A tryptophan lies among the strands of the target, a cupin domain-containing protein from Alteromonadales, with a phenylalanine and an isoleucine for greasy neighbours. The binder facing it is a nanobody. Every structure and binding effect described here, however plausible, is a computed prediction and not a measurement.

Target: MLKKQNLFGQIPADLTVEVFDILYQKHGVTIERIVSNGQSSPEQGWYQQSHDEWVIVLQGSASLGFETEDDVQLAAGEHILIPSMMKHKVVTTSSNPPTIWLAVHVNNPAGCCADNADGTAL

Starting nanobody: QVQLQESGGGLVQAGGSLRLSCAASGTDISYYDMGWYRQAPGKQREWVAGISTDGITTYADFVKGRFTISRDNAKNTVFLQMNSLKPEDTAVYYCNRATMFSSGGGLPWGKGTQVTVSS

The two are predicted to dock like this:
């Protein structure tokens, strides 16, 4: 049965820790909503992953830090692709209003091909 | 129902070793970077080690080469080999996802497994 949902709906009242909701997880792809309320990554250290992550801020604001690039500010509606192996972290998230993120993880990044025939359907 | 079940803890003398396991059900952890966390009484839960979907490992500074994280995606399980244990390693140990979102986790927390290191 088809079920419509709203990414701005059902925001938990308790945001002392970030809240994750899996929306889709198949074929090496995870789509999830994250709600942050002023939380940020540990001040030291970087996160690094071997797959692409695309993120958008839907509400509030956030900033992302990168090891070799300037910080990126994201307002509502703004999005970025974090490429595989790029070191990154969350520097800030807004807390009034809370930050609503949508993240897409591609665990099996598309292969590079000289003759890329990605039209193969499954 | 997603569940994480930690095991392998116990009482050990300083300098000893333990191997922790985290068995997941209701979710396929091959989609996730995974981590181990620990919580001593009266303290906040803290990150210990992480492992990416393809096996890249990272460790908190206090580990100093004493612990090794690993995963077996076919068994839907994450492990923590703990060597040269110290009394300050005494805590309940938990597994969960490792993500750039600072809370860590995102899966329901398990009950954890108690590690007690006697001097």
């Amino acid at each position: 049965m088809l079920k419509k949902q709203n990414l701005f709906g059902q925001i938990p009242a308790d945001l002392t820790v970030e809240v994750f909701d899996i929306l889709y997880q198949k074929h090496g792809v995870t789509i999830e909503r994250i709600v942050s309320n002023g939380q940020s990554s540990p001040e030291q250290g970087w996160y690094q992953q071997s797959h692409d992550e695309w993120v958008i801020v839907l509400q509030g604001s956030a900033s992302l830090g990168f090891e070799t690039e300037d910080d990126v500010q994201l307002a509502a509606g703004e999005h970025i692709l974090i490429p595989s192996m790029m070191k990154h972290k969350v520097v800030t998230t807004s807390s009034n209003p809370p930050t609503i993120w949508l993240a897409v993880h591609v665990n099996n990044p598309a292969g590079c091909c000289a003759d890329n025939a990605d039209g193969t359907a499954l | 129902q997603v569940q994480l079940q930690e095991s392998g803890g116990g009482l050990v003398q300083a300098g000893g070793s333990l191997r922790l396991s985290c068995a997941a059900s209701g979710t396929d952890i091959s989609y996730y970077d995974m981590g181990w966390y620990r919580q001593a009484p009266g303290k906040q839960r803290e990150w210990v080690a992480g492992i990416s979907t393809d096996g890249i490992t990272t460790y908190a500074d206090f580990v100093k080469g004493r612990f090794t994280i690993s995963r077996d995606n076919a068994k839907n399980t994450v492990f923590l080999q703990m060597n040269s244990l110290k009394p300050e390693d005494t805590a309940v140990y938990y597994c969960n996802r490792a993500t750039m979102f600072s809370s860590g986790g995102g899966l329901p927390w398990g009950k954890g497994t108690q590690v007690t290191v006697s001097s």

Numbering runs sequentially along each chain, not by an antibody scheme. Swaps are always in the binder, and each variant is compared with the parent sequence, the best design so far.

We begin with Y to T at position 31 and F to V at position 101. Predicted binding is greatly diminished, and no reliable pose emerges. In the parent sequence, Y31 of CDR1 lies against the target's Q25, K26 and G28, while F101 of CDR3 meets its E18, F20, I34 and W101. Small branched side chains probably cannot cover either surface, though the blame cannot be divided.

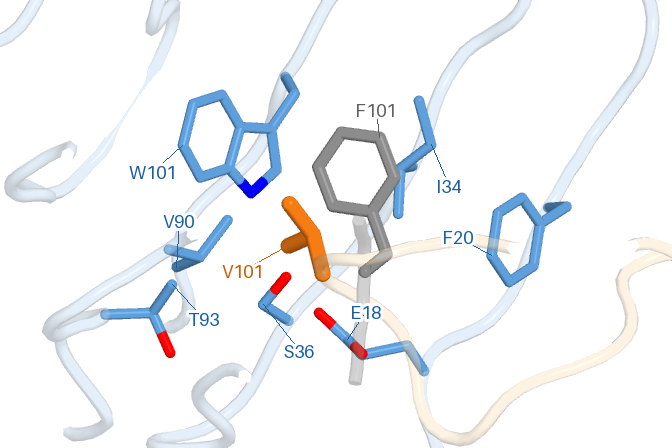
F to V at position 101, overlaid on the parent pose near target F20, I34 and W101, with the old side chain gray, the new one orange and target residues blue. Only one of the repeated predictions is pictured each time, with dashes for its possible hydrogen bonds; the description keeps to bonds found in a majority of the models.

With M to L at position 100 and S to P at position 102, predicted binding deteriorates. M100 reaches the target's Y47, L64, I82, H88 and V90, but the shorter, branched leucine keeps only H88 and V90 and loses the backbone hydrogen bond to S41. Proline, lacking both hydroxyl and backbone NH, gives up serine's hydrogen bonds to target E18. Either loss could matter.

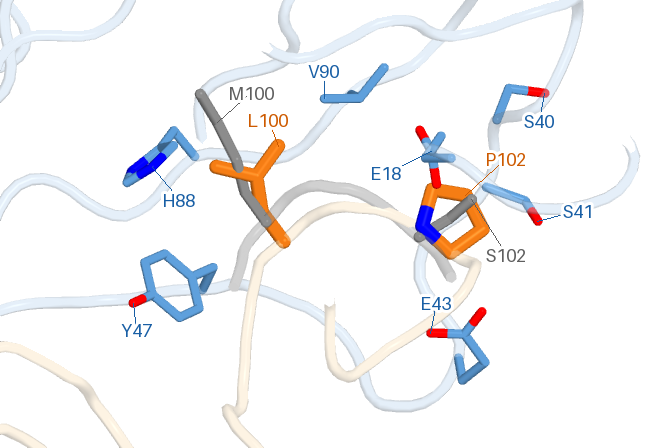
M to L at position 100 and S to P at position 102, with target E18, S40, Y47, H88 and V90.

Next we look at Y to F at position 31 and S to D at position 102. The prediction is reduced binding. The pose shifts, and F31, without the hydroxyl, keeps only target Q25, losing hydrogen bonds to the H27 backbone and N107. D102 leaves target E18 for Y47, perhaps because two carboxylates repel.

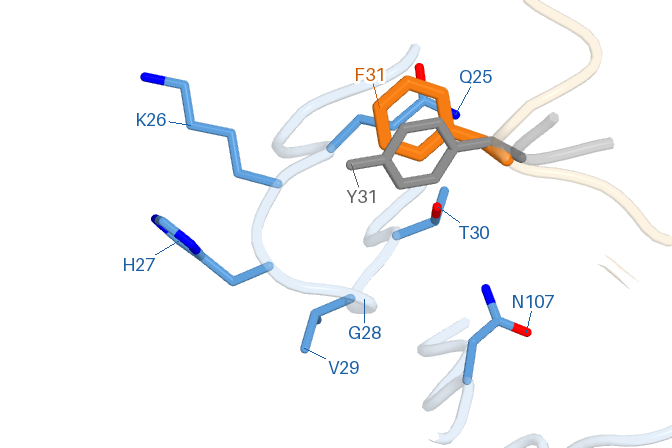
Y to F at position 31, with target Q25, K26, H27, G28 and N107.

Swapping M to N at position 100 and F to G at position 101 appears to impair predicted binding severely. No dependable pose is found. Asparagine is short and polar and glycine has no side chain, so the pair likely strips CDR3 of its main hydrophobic hold.

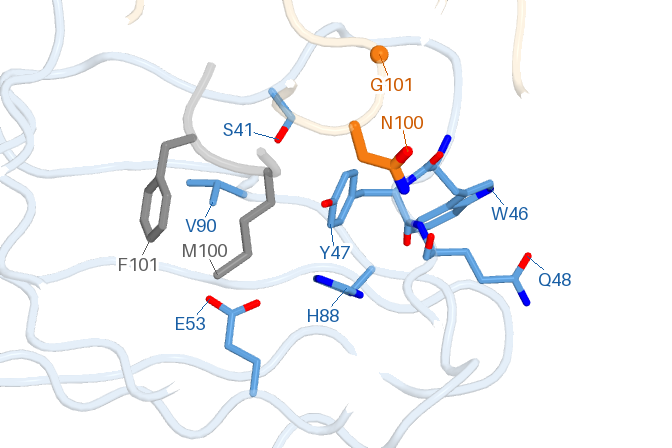
M to N at position 100 and F to G at position 101, overlaid on the parent pose near target S41, Y47, H88 and V90.

With Y to T at position 32 and F to Y at position 101, the binder is expected to bind about the same. T32 loses the hydrogen bond to target Q25. Y101 keeps a ring against target F20, I34 and W101 and adds a hydrogen bond to E53, while binder W47 and T58 pick up contacts. Gains and losses may cancel, and the parent sequence stays.

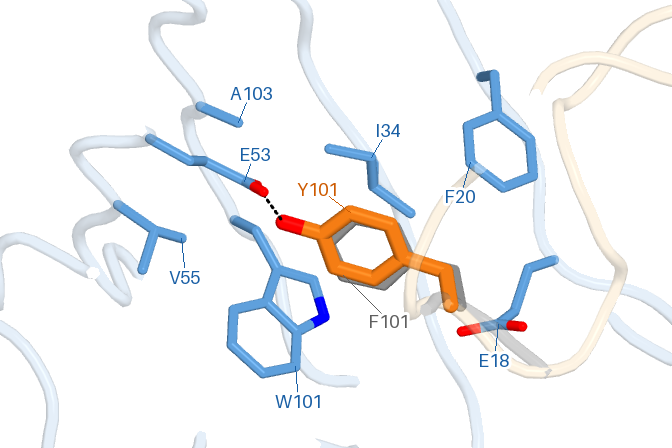
F to Y at position 101, with target F20, I34, E53 and W101.

Here we examine S to P at position 103 and G to E at position 106. Predicted binding is sharply diminished, with no trustworthy pose. The original residues only graze target E18 and F20, so lost contacts explain little. Proline's rigidity or the loss of glycine's flexibility may distort CDR3.

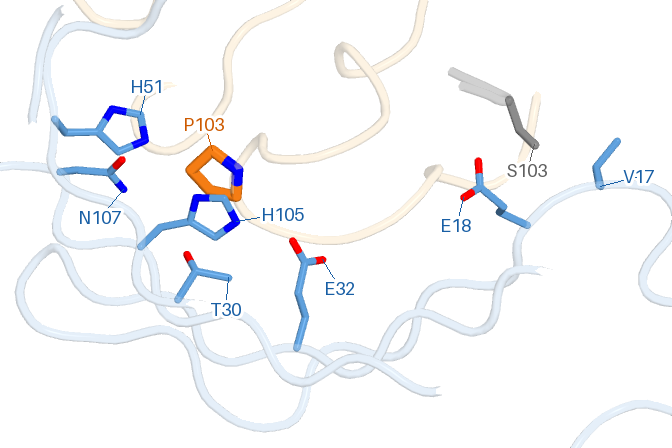
S to P at position 103, overlaid on the parent pose, with target V17, E18 and E32 among the residues drawn.

For S to D at position 52 and I to L at position 56, predicted binding improves. Neither of these CDR2 positions previously holds a steady contact. Now D52 hydrogen-bonds to the side chain and backbone of target S50, and L56 rests against Q48, Q49 and M85. A carboxylate suits that loop's hydrogen-bond donors, and leucine's shape may fit beside it better. Both swaps enter the parent sequence.

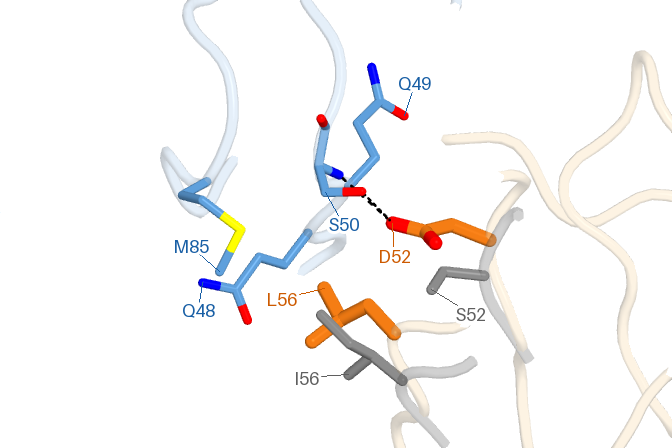
S to D at position 52 and I to L at position 56, with target Q48, Q49, S50 and M85.

Now take T to P at position 53 and M to P at position 100. The predicted effect is reduced binding. P53 cannot make threonine's hydrogen bond to target N107. P100 keeps target S41, Y47, H88 and V90 but, like leucine, falls short of L64 and I82. The pose shifts, and binder L56 slips off target Q49.

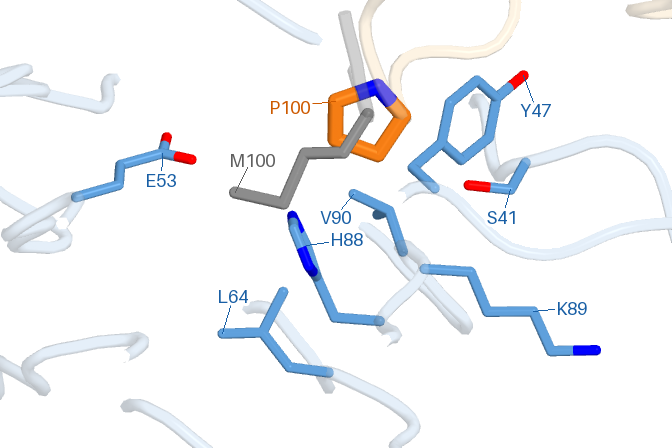
M to P at position 100, with target S41, Y47, L64, H88 and V90.

Swapping Y to R at position 32 and L to I at position 56 appears to impair predicted binding. R32 loses the hydrogen bond to target Q25, and I56 trades Q48, Q49 and M85 for S50. As the pose moves, binder Y31 also loses its hold on target Q25, K26 and H27. Since both loops are disturbed, this does not isolate the value of leucine.

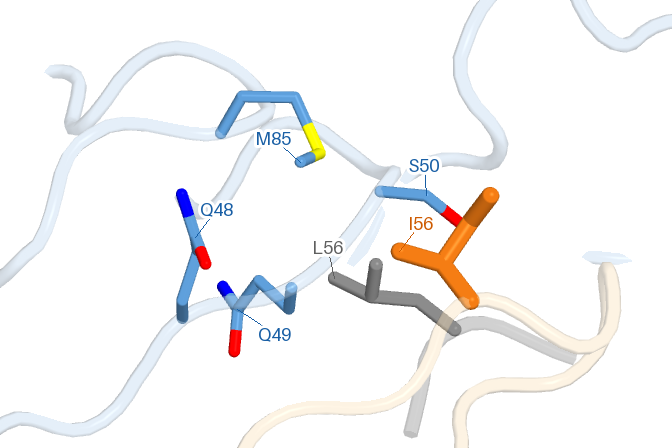
L to I at position 56, with target Q48, Q49, S50 and M85.

With R to K at position 97 and G to A at position 105, the binder is expected to bind far worse. Lysine keeps the salt bridge to target E32, and A105, like glycine, just brushes F20. Yet the pose shifts, costing binder Y31 and Y32 their hydrogen bonds to target N107 and Q25. The local contacts do not explain so large a drop. Arginine's geometry or glycine's backbone freedom may help position the loops.

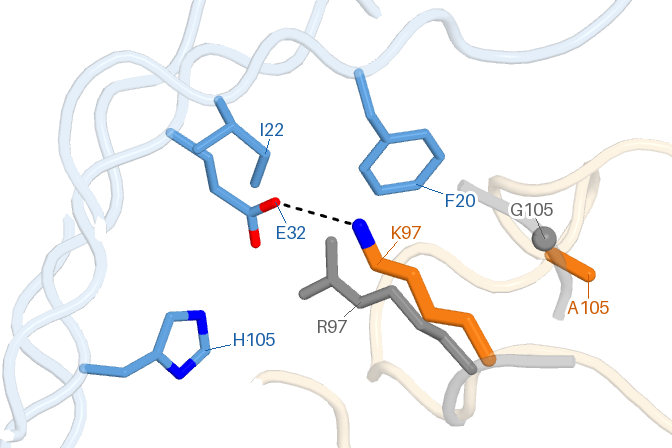
R to K at position 97 and G to A at position 105, with target F20, I22, E32 and H105.

Here we examine D to V at position 33 and A to F at position 98. Predicted binding is enhanced. Both original residues hydrogen-bond to target Y47, and both bonds go: V33 merely grazes Q49, while F98 lies against Y47. A ring may suit this tyrosine better than polar partners do, or removing aspartate may spare the cost of burying a charge. Both swaps are carried forward.

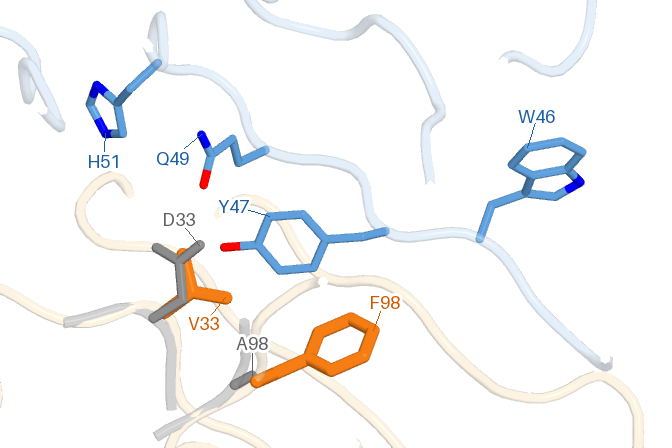
D to V at position 33 and A to F at position 98, with target W46, Y47, Q49 and H51.

For L to Q at position 56 and S to A at position 103, predicted binding holds steady. Q56 keeps target M85 but loses Q49, and A103 loosens serine's contact with P42. Binder D54 and R97 gain some packing, which may compensate. Both positions seem to allow some latitude, and the parent sequence is retained.

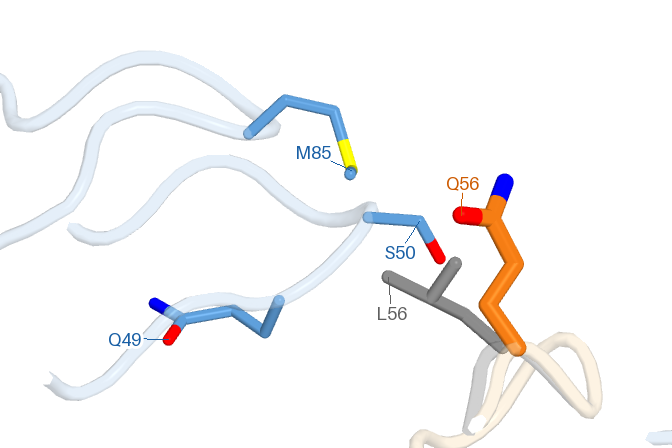
L to Q at position 56, with target Q49, S50 and M85.

Next we look at T to L at position 53 and D to N at position 54. The prediction is enhanced binding. L53 gives up hydrogen bonds to target H51 and N107 but packs against both. N54 leaves target H51 and N108 to hydrogen-bond with S50 and N107. Its amide can both donate and accept, and it removes a negative charge near binder D52, either of which could help. The pair joins the parent sequence.

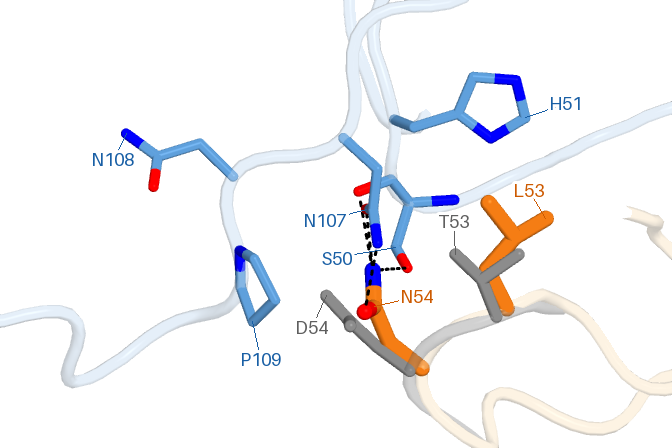
T to L at position 53 and D to N at position 54, with target S50, H51, N107 and N108.

Swapping R to F at position 97 and F to M at position 98 appears to impair predicted binding. F97 forfeits the salt bridge to target E32 and finds no lasting partner, while M98 still meets Y47. The lost charge pair is the more visible cause, though the missing ring at 98 may contribute. The parent sequence stays.

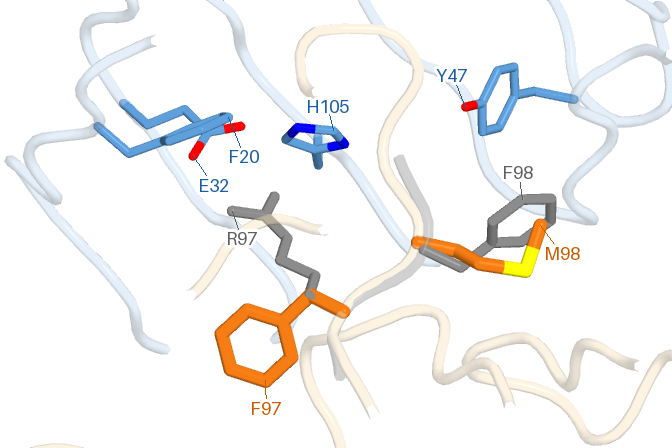
R to F at position 97 and F to M at position 98, with target F20, E32, Y47 and H105.

With F to R at position 101 and S to T at position 103, the binder is expected to bind worse. R101 gains a salt bridge to target E53 but loses F20 and W101, and binder M100 withdraws from target L64 and I82. T103 loses only faint contacts. A new charge pair seems unable to replace the hydrophobic packing, and neither swap is kept.

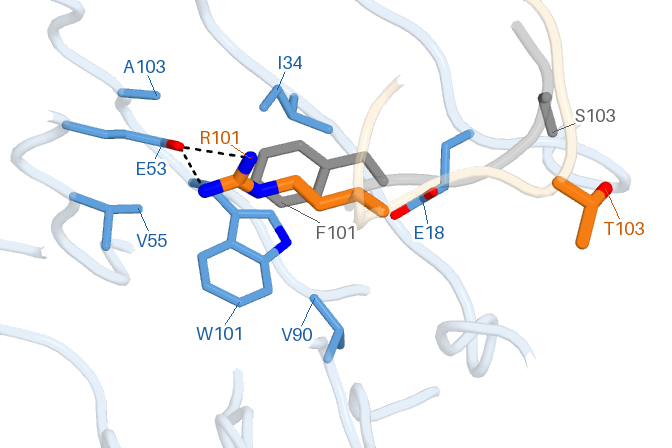
F to R at position 101 and S to T at position 103, with target E18, I34, E53, V90 and W101.

The best design overall carries V33, D52, L53, N54, L56 and F98. It is predicted to bind far better than the start, with a confidently modelled interface.

Final nanobody: QVQLQESGGGLVQAGGSLRLSCAASGTDISYYVMGWYRQAPGKQREWVAGIDLNGLTTYADFVKGRFTISRDNAKNTVFLQMNSLKPEDTAVYYCNRFTMFSSGGGLPWGKGTQVTVSS

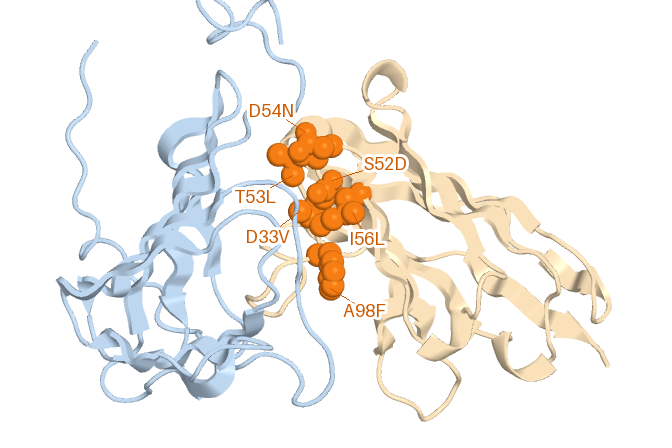
The final complex, with the target pale blue, the binder pale orange and side chains that differ from the start as orange spheres.

Because the swaps come in pairs, any single-position preference is an inference. The predictions favor a hydrophobic anchor in CDR3: a long, flexible methionine at 100 reaching target L64, I82, H88 and V90, and an aromatic ring at 101 against F20, I34 and W101. Around it, they favor arginine at 97 for target E32, serine at 102 for E18, and phenylalanine at 98 against Y47, paired with valine at 33. In CDR1, tyrosine at 31 suits the target's Q25 to G28 stretch.

In CDR2, they favor hydrogen-bonding side chains at 52 and 54 for target S50 and N107, with leucines at 53 and 56 against H51 and M85, although glutamine seems tolerated at 56. They disfavor shrinking the anchor or giving it a charge, placing an acid at 102, and replacing R97. Variants that introduce proline or replace the glycines at 105 or 106 also fare worse, so it seems prudent to preserve the backbone freedom of these loops.